# Changes to a nanobody against a YagK/YfjJ domain-containing protein

The target was a YagK/YfjJ domain-containing protein from Vogesella.

Target sequence: MAHLASNQTPSHQQIVTTDQYHYLAAQRQAIAQTKASYGTAMVVSLELYLPQGSLTPSLSRSNDMIERFLECLQGSIDHAMISRSKLEGHPLHCRVRHACQCIMDDDEQPAFEMTLCLNPDAFNGLGLLDMTGRGLMSLIKQAWAKTLNIPLIQAAWLVGYPSVYRCHIYLSIFSMQLYFL

Starting nanobody, numbered sequentially rather than by an antibody scheme: QVQLQESGGGLVQAGESLRLSCAASGGTSSIYAMGWFRQAPGKEREFVASIKVLDGDTYAMDFVKGRFTISRDNSKNTLYLQMNSLKPEDTAVYYCAAGIKRSGRFTASSYDYWGQGTQVTVSS

Folding the sequences together gives this model.
Amino acid sequence: MAHLASNQTPSHQQIVTTDQYHYLAAQRQAIAQTKASYGTAMVVSLELYLPQGSLTPSLSRSNDMIERFLECLQGSIDHAMISRSKLEGHPLHCRVRHACQCIMDDDEQPAFEMTLCLNPDAFNGLGLLDMTGRGLMSLIKQAWAKTLNIPLIQAAWLVGYPSVYRCHIYLSIFSMQLYFL
Amino acid sequence: QVQLQESGGGLVQAGESLRLSCAASGGTSSIYAMGWFRQAPGKEREFVASIKVLDGDTYAMDFVKGRFTISRDNSKNTLYLQMNSLKPEDTAVYYCAAGIKRSGRFTASSYDYWGQGTQVTVSS
């Protein structure tokens, strides 16, 4: 037994970064890790709003909320990938990677800006999932509802429109190009 | 630059239904949400219901749930409010509103463009 308790101090990783510089650095790292895992990355940019009347959460509460959101989302994606792997006859995996920062929304209320980096093969790019909102967007709205412990109809209002683009292996810098109407 | 024109108001008896329309024109491509507000005499404007333009998610206040339905015609940039089981306390001027602000709020300050309003009067 070579394990020393004092050498196992948990990383003080901030799931929610506190400024734009660190947010962009977390974005770059999430994209790079996703490309390393899958060859490319699907990048989803979105805002997560809080219920009306919410106080600005502390950094500790913000980290707890976003960690819970990511755990719910990862769990839902894992279940979907198991089913698809069986149907398609080959393994599919999608590790959720992220960057997140606290922002003030356009009404000067606290919110989160979120970047998700995903395996594009898991979601077939911008296809039927993105046009109908039934796939990835449905999972995101459900994860936010579970995180906030509110009905799905209310949580769906609190998820801003996503921006989705695909990082090709030839692009070392990401771009947030919007294809929404 | 966005222009909103309400129609469909009028005088009805309690228990009847009415459908309001709001036609949007001008630079509508940036609109994030559209909604309905109402203002009774001597009161502040009150949020009724709203819809997000791109995905169609809606939100409505509890006092109208089950009676009022907000919807939008995807092809015509027209917002609707179906009002069923009308009560005298629903008497107000109803305003269509459109906002470009991205937020989870539904106060009047979240909406950037307003129609002139249409009167709804419900007699007992």

All structures and binding effects described here were predicted, and none was measured in an experiment.

Round 1. With R102G and R105K, computed binding fell far below that of the starting design, the first template. In the binder's CDR3, Arg102 had hydrogen-bonded to target Asp106 through its backbone and to the main chain of target Tyr161 through its side chain, while Arg105 lay against target Asp107 and Gln109. The variant could not be placed reliably. Glycine may have cost both reach and loop stiffness, although the two changes were not separated.

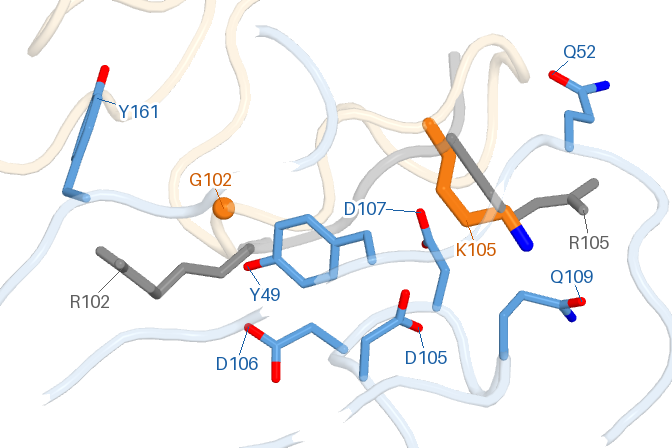
R102G and R105K overlaid on the template's pose near target Asp106, Asp107 and Tyr161, with old side chains gray, new ones orange and target residues blue. Throughout, dashed lines are the polar contacts of just the one model drawn; the discussion ignores those that don't recur across predictions.

Round 2. D55S, S103I and S109H together ranked far worse than the template. Binder Asp55 had formed a salt bridge with target Lys141, and binder Ser103 a hydrogen bond with target Asp107, which binder Ser109 only grazed. No dependable pose emerged, but serine lacks the charge for that bridge and isoleucine the hydroxyl for that bond.

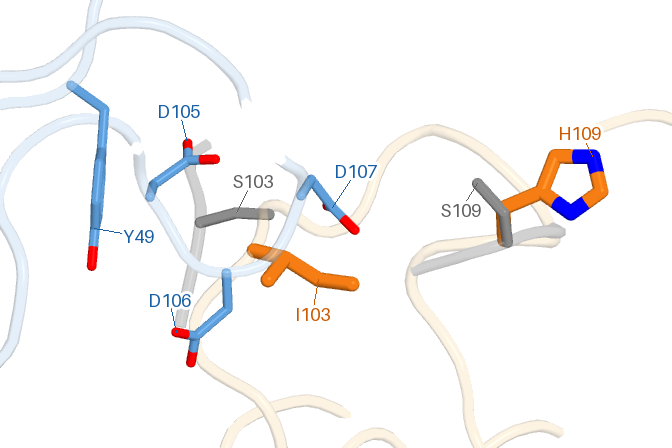
S103I and S109H overlaid on the template's pose beside target Asp105, Asp106 and Asp107.

Round 3. Combining D55H, G104L and F106M sent computed binding sharply down. In the template, Gly104 had made a backbone hydrogen bond to target Trp157, and Phe106 had rested on target Gln52. The new arrangement was uncertain, leaving crowding by leucine and loss of the negative charge at binder position 55 as plausible causes.

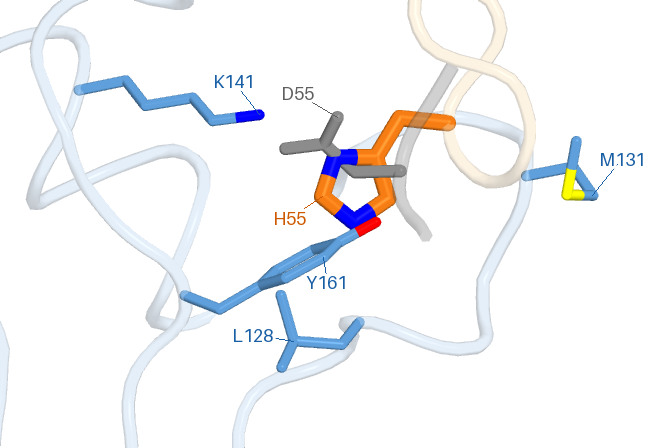
D55H near target Lys141 and Tyr161.

Round 4. The variant carrying Y32L, D55Y and Y59E came out far behind in the prediction. Binder Tyr32 and Tyr59 had leaned on target Tyr161 and Trp157, respectively. Both aromatic pairings were given up along with an acidic partner for target Lys141, and without a trustworthy pose no single loss could be blamed.

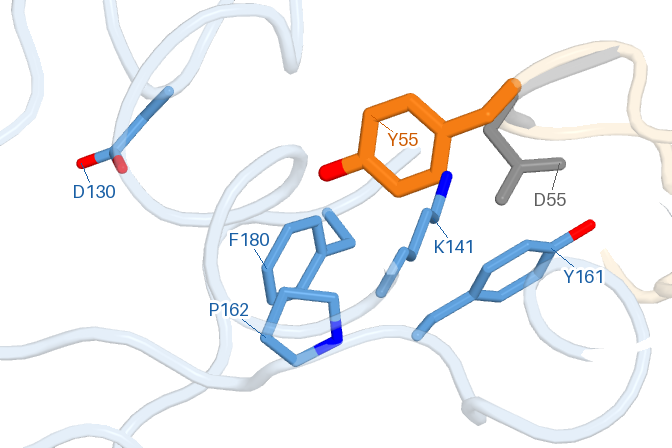
D55Y overlaid on the template's pose near target Lys141 and Tyr161.

Round 5. Y32R with S50G heavily underperformed the template in silico. Arginine put a flexible, charged chain where a ring had met target Tyr161, and glycine removed the small side chain that had touched target Trp157. Poorer packing on these aromatics was a reasonable guess, though the modelled complex was too uncertain to show it.

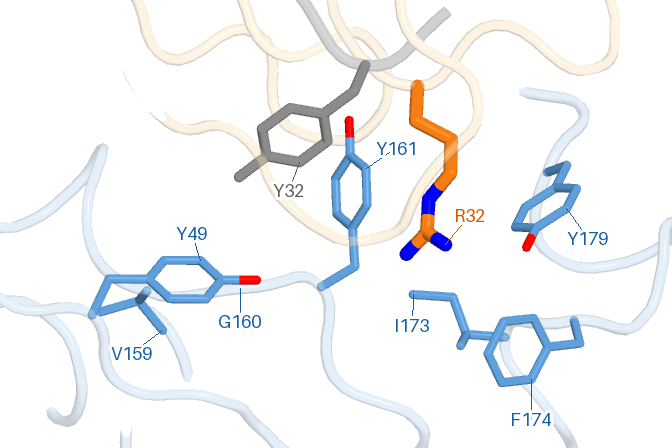
Y32R near target Tyr49, Gly160 and Tyr161.

Round 6. I100L and S110T raised computed binding, and this variant became the template. Binder Leu100 only brushed target Asp106, as isoleucine had, and Thr110 kept serine's hydrogen bond to target Asp107. The differences lay elsewhere in CDR3: Ser103 switched its hydrogen bond from target Asp107 to Asp105, Arg105 gained a salt bridge with target Asp107, and the Phe106 backbone bonded to target Gln52. The pair may therefore have acted indirectly, by resettling the loop.

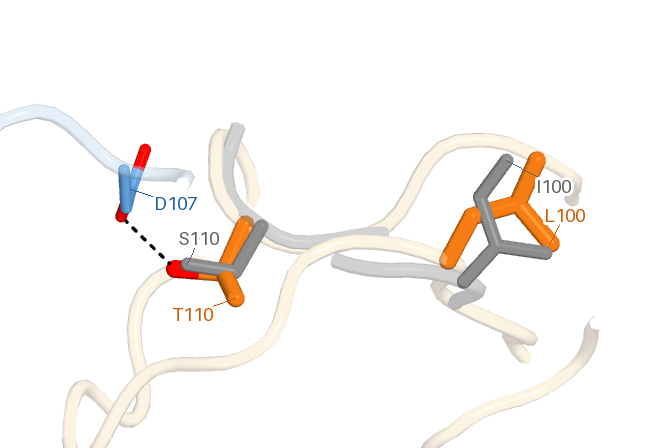
S110T and I100L with target Asp107.

Round 7. G104P, R105G and T107K ranked far worse than the new template. Binder Gly104 and Thr107 had made only glancing contacts, whereas Arg105 had paired with target Asp107 and lain along target Gln109. No reliable placement was found; losing that charge pair or constraining the loop with proline could each have contributed.

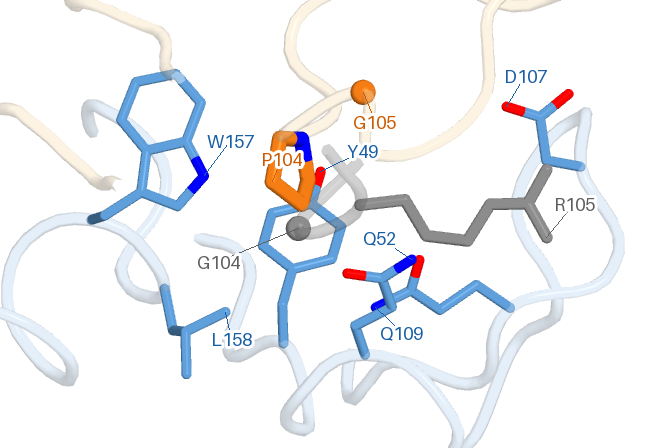
G104P and R105G near target Asp107, Gln109 and Trp157.

Round 8. Computed binding dropped steeply with D57E and K101G. Each original binder residue had held a salt bridge, Asp57 with target Lys141 and Lys101 with target Asp107. Glutamate kept the charge on a longer chain, while glycine removed it outright. The latter looked more disruptive chemically, but the pose was doubtful and neither change was tested alone.

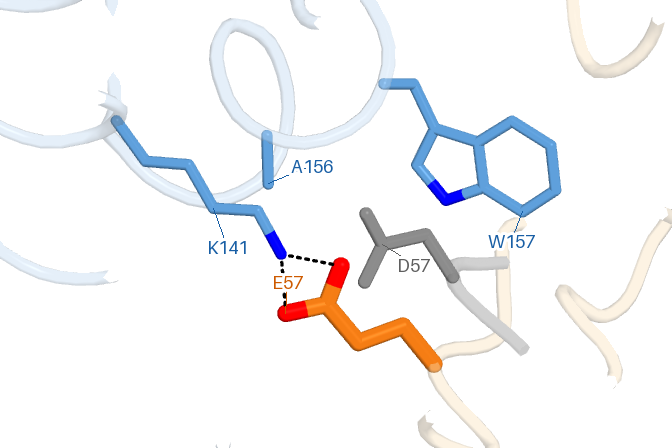
D57E near target Lys141, Ala156 and Trp157.

Round 9. Y32R, D55T and S109H left the design far behind the template in the prediction. Binder Tyr32 and Ser109 had only skimmed the target in this template, while Asp55 had engaged target Lys141 and Tyr161. Threonine's lack of charge was one possible cause, but there was no convincing pose, and both other changes had appeared in earlier losing variants.

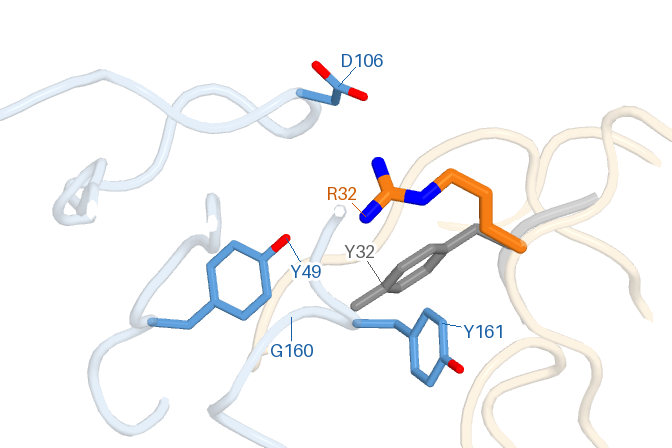
Y32R overlaid on the template's pose near target Tyr49, Gly160 and Tyr161.

Round 10. Y59N, F106N and T110I outperformed the template in silico and were all carried forward. Both new asparagines still sat against target Trp157, so a ring was apparently not required at either position. Binder Ile110 traded the hydrogen bond to target Asp107 for simple packing; binder Ser109 picked up a hydrogen bond to that aspartate, and binder Lys101 lost its salt bridge to it. These exchanges did not clearly explain the gain.

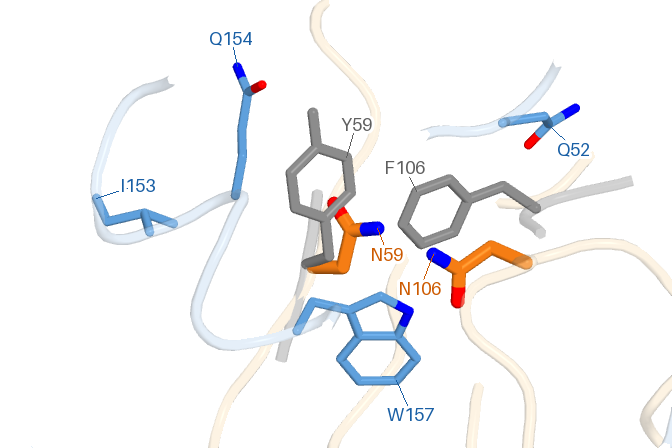
Y59N and F106N near target Gln52, Gln154 and Trp157.

Round 11. With R102H and G104L, the design ranked far worse. Binder Arg102 had made a salt bridge to target Glu47 besides its bonds to target Asp106 and Tyr161. His102 instead lay against target Tyr49 and Trp157 and bonded to the latter's backbone. Binder Leu104 contacted target Tyr49, Gln52 and Leu158, its backbone bonding to target Asp107 in place of Trp157, while binder Ser103 moved from target Asp105 to Asp107. The loop seemed to have shifted, and its new contacts apparently did not repay those it lost.

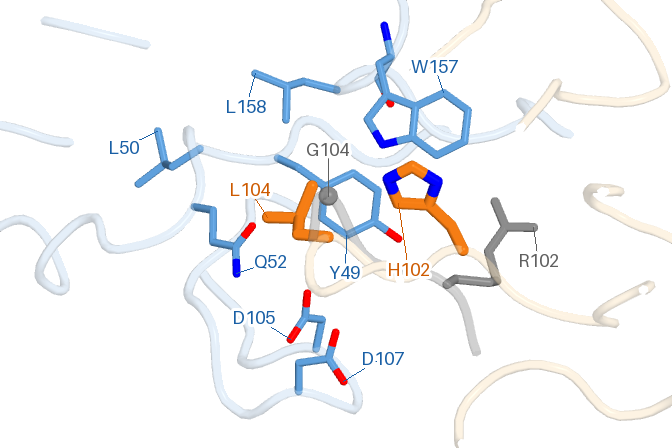
R102H and G104L near target Tyr49, Gln52, Trp157 and Leu158.

Round 12. I51V plus S103F underperformed by a wide margin in silico. Binder Ile51 had hardly reached target Trp157, but Ser103 had hydrogen-bonded to target Asp105. The variant found no credible pose, perhaps because a bulky, nonpolar ring suited that acidic stretch poorly.

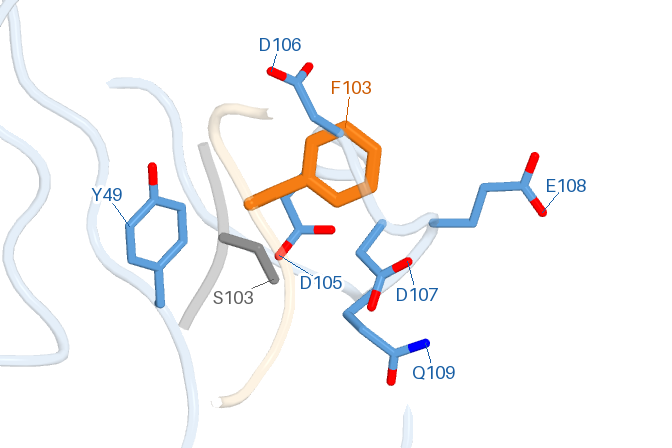
S103F overlaid on the template's pose beside target Asp105, Asp106 and Asp107.

Round 13. T107N and I110T came out ahead in the prediction, giving the next template. Binder Asn107 hydrogen-bonded to target Gln52, which threonine had only grazed, and the restored Thr110 hydroxyl bonded to target Asp107 as binder Ser109 let go. The binder's Val53 backbone also regained a bond to target Tyr161. Better polar pairing plausibly helped, although isoleucine at position 110 had itself been part of an improvement.

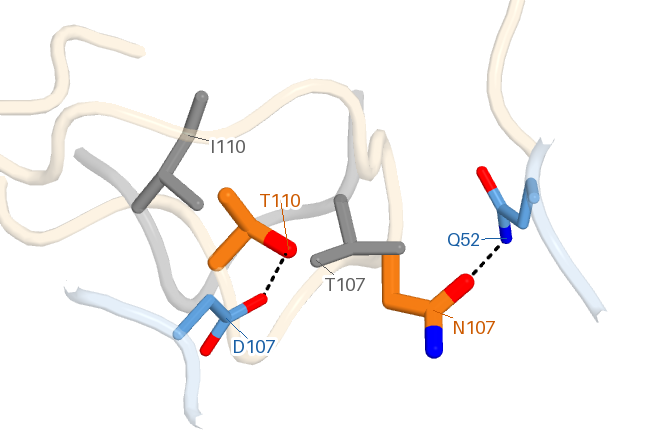
I110T and T107N with target Gln52 and Asp107.

Round 14. After I51E, V53L and S103D, computed binding was far lower. Binder Val53 had bonded to target Tyr161 through its backbone, which leucine could in principle do too. Aspartate at binder position 103, however, risked repelling target Asp105, and glutamate at 51 put a charge at a site usually buried in the nanobody fold. Both explanations remained inferences, since the pose was unresolved.

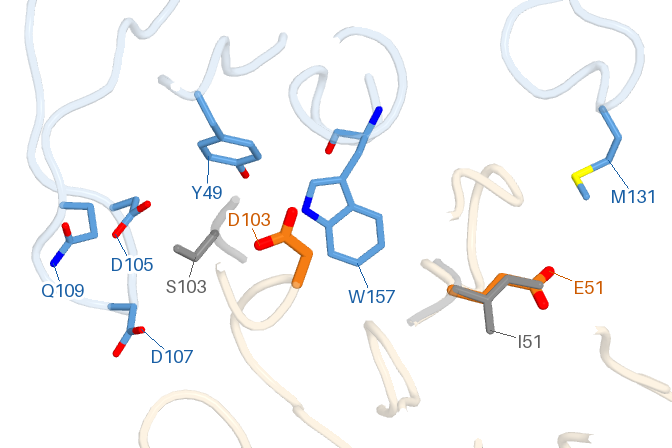
S103D and I51E overlaid on the template's pose near target Asp105, Asp107 and Trp157.

Round 15. D55S and R102P ranked far worse than the template. Serine again removed a charge facing target Lys141. Proline lacks both a backbone NH and arginine's reach, so it probably disturbed the bonds from binder position 102 to target Asp106 and Tyr161, though no reliable complex was available to check.

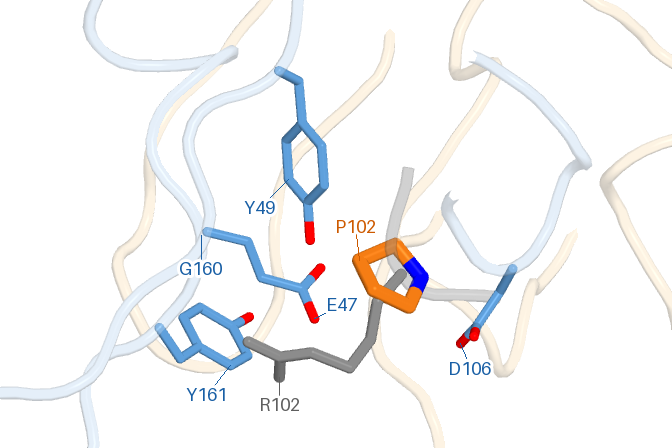
R102P overlaid on the template's pose near target Glu47, Asp106 and Tyr161.

The best design was the template from round 13, which ranked far better than the start in the prediction and had a confidently modelled interface. Its net changes were Y59N, I100L, F106N, T107N and S110T.

Final sequence: QVQLQESGGGLVQAGESLRLSCAASGGTSSIYAMGWFRQAPGKEREFVASIKVLDGDTNAMDFVKGRFTISRDNSKNTLYLQMNSLKPEDTAVYYCAAGLKRSGRNNASTYDYWGQGTQVTVSS

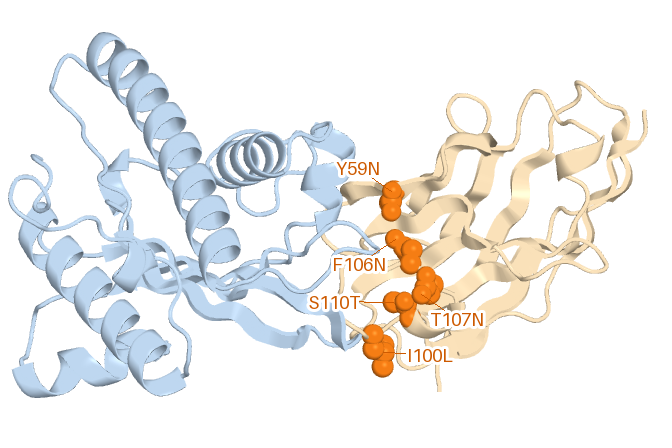
The whole final complex, with the target pale blue, the binder pale orange and side chains that differ from the start as orange spheres.

The predictions favored a binder that engaged both the target's aromatic Trp157 and Tyr161 and its acidic stretch from Asp105 to Asp107. On the aromatic side, that meant binder Tyr32, Lys52 and Leu54 for packing and hydrogen bonds, with acidic Asp55 and Asp57 facing target Lys141. In CDR3, it meant basic Lys101, Arg102 and Arg105, a small hydroxyl at 103 and glycine at 104. The top-ranked combination also had asparagines at binder positions 59 and 106 against target Trp157, an amide at 107 for target Gln52, and threonine at 110 for target Asp107.

The predictions disfavored variants that removed the charges at binder positions 55, 101, 102 or 105, replaced Tyr32 or Gly104, or put bulk or an acid at 103. Because every round combined changes, these preferences were inferred from groups and were not established for any single residue.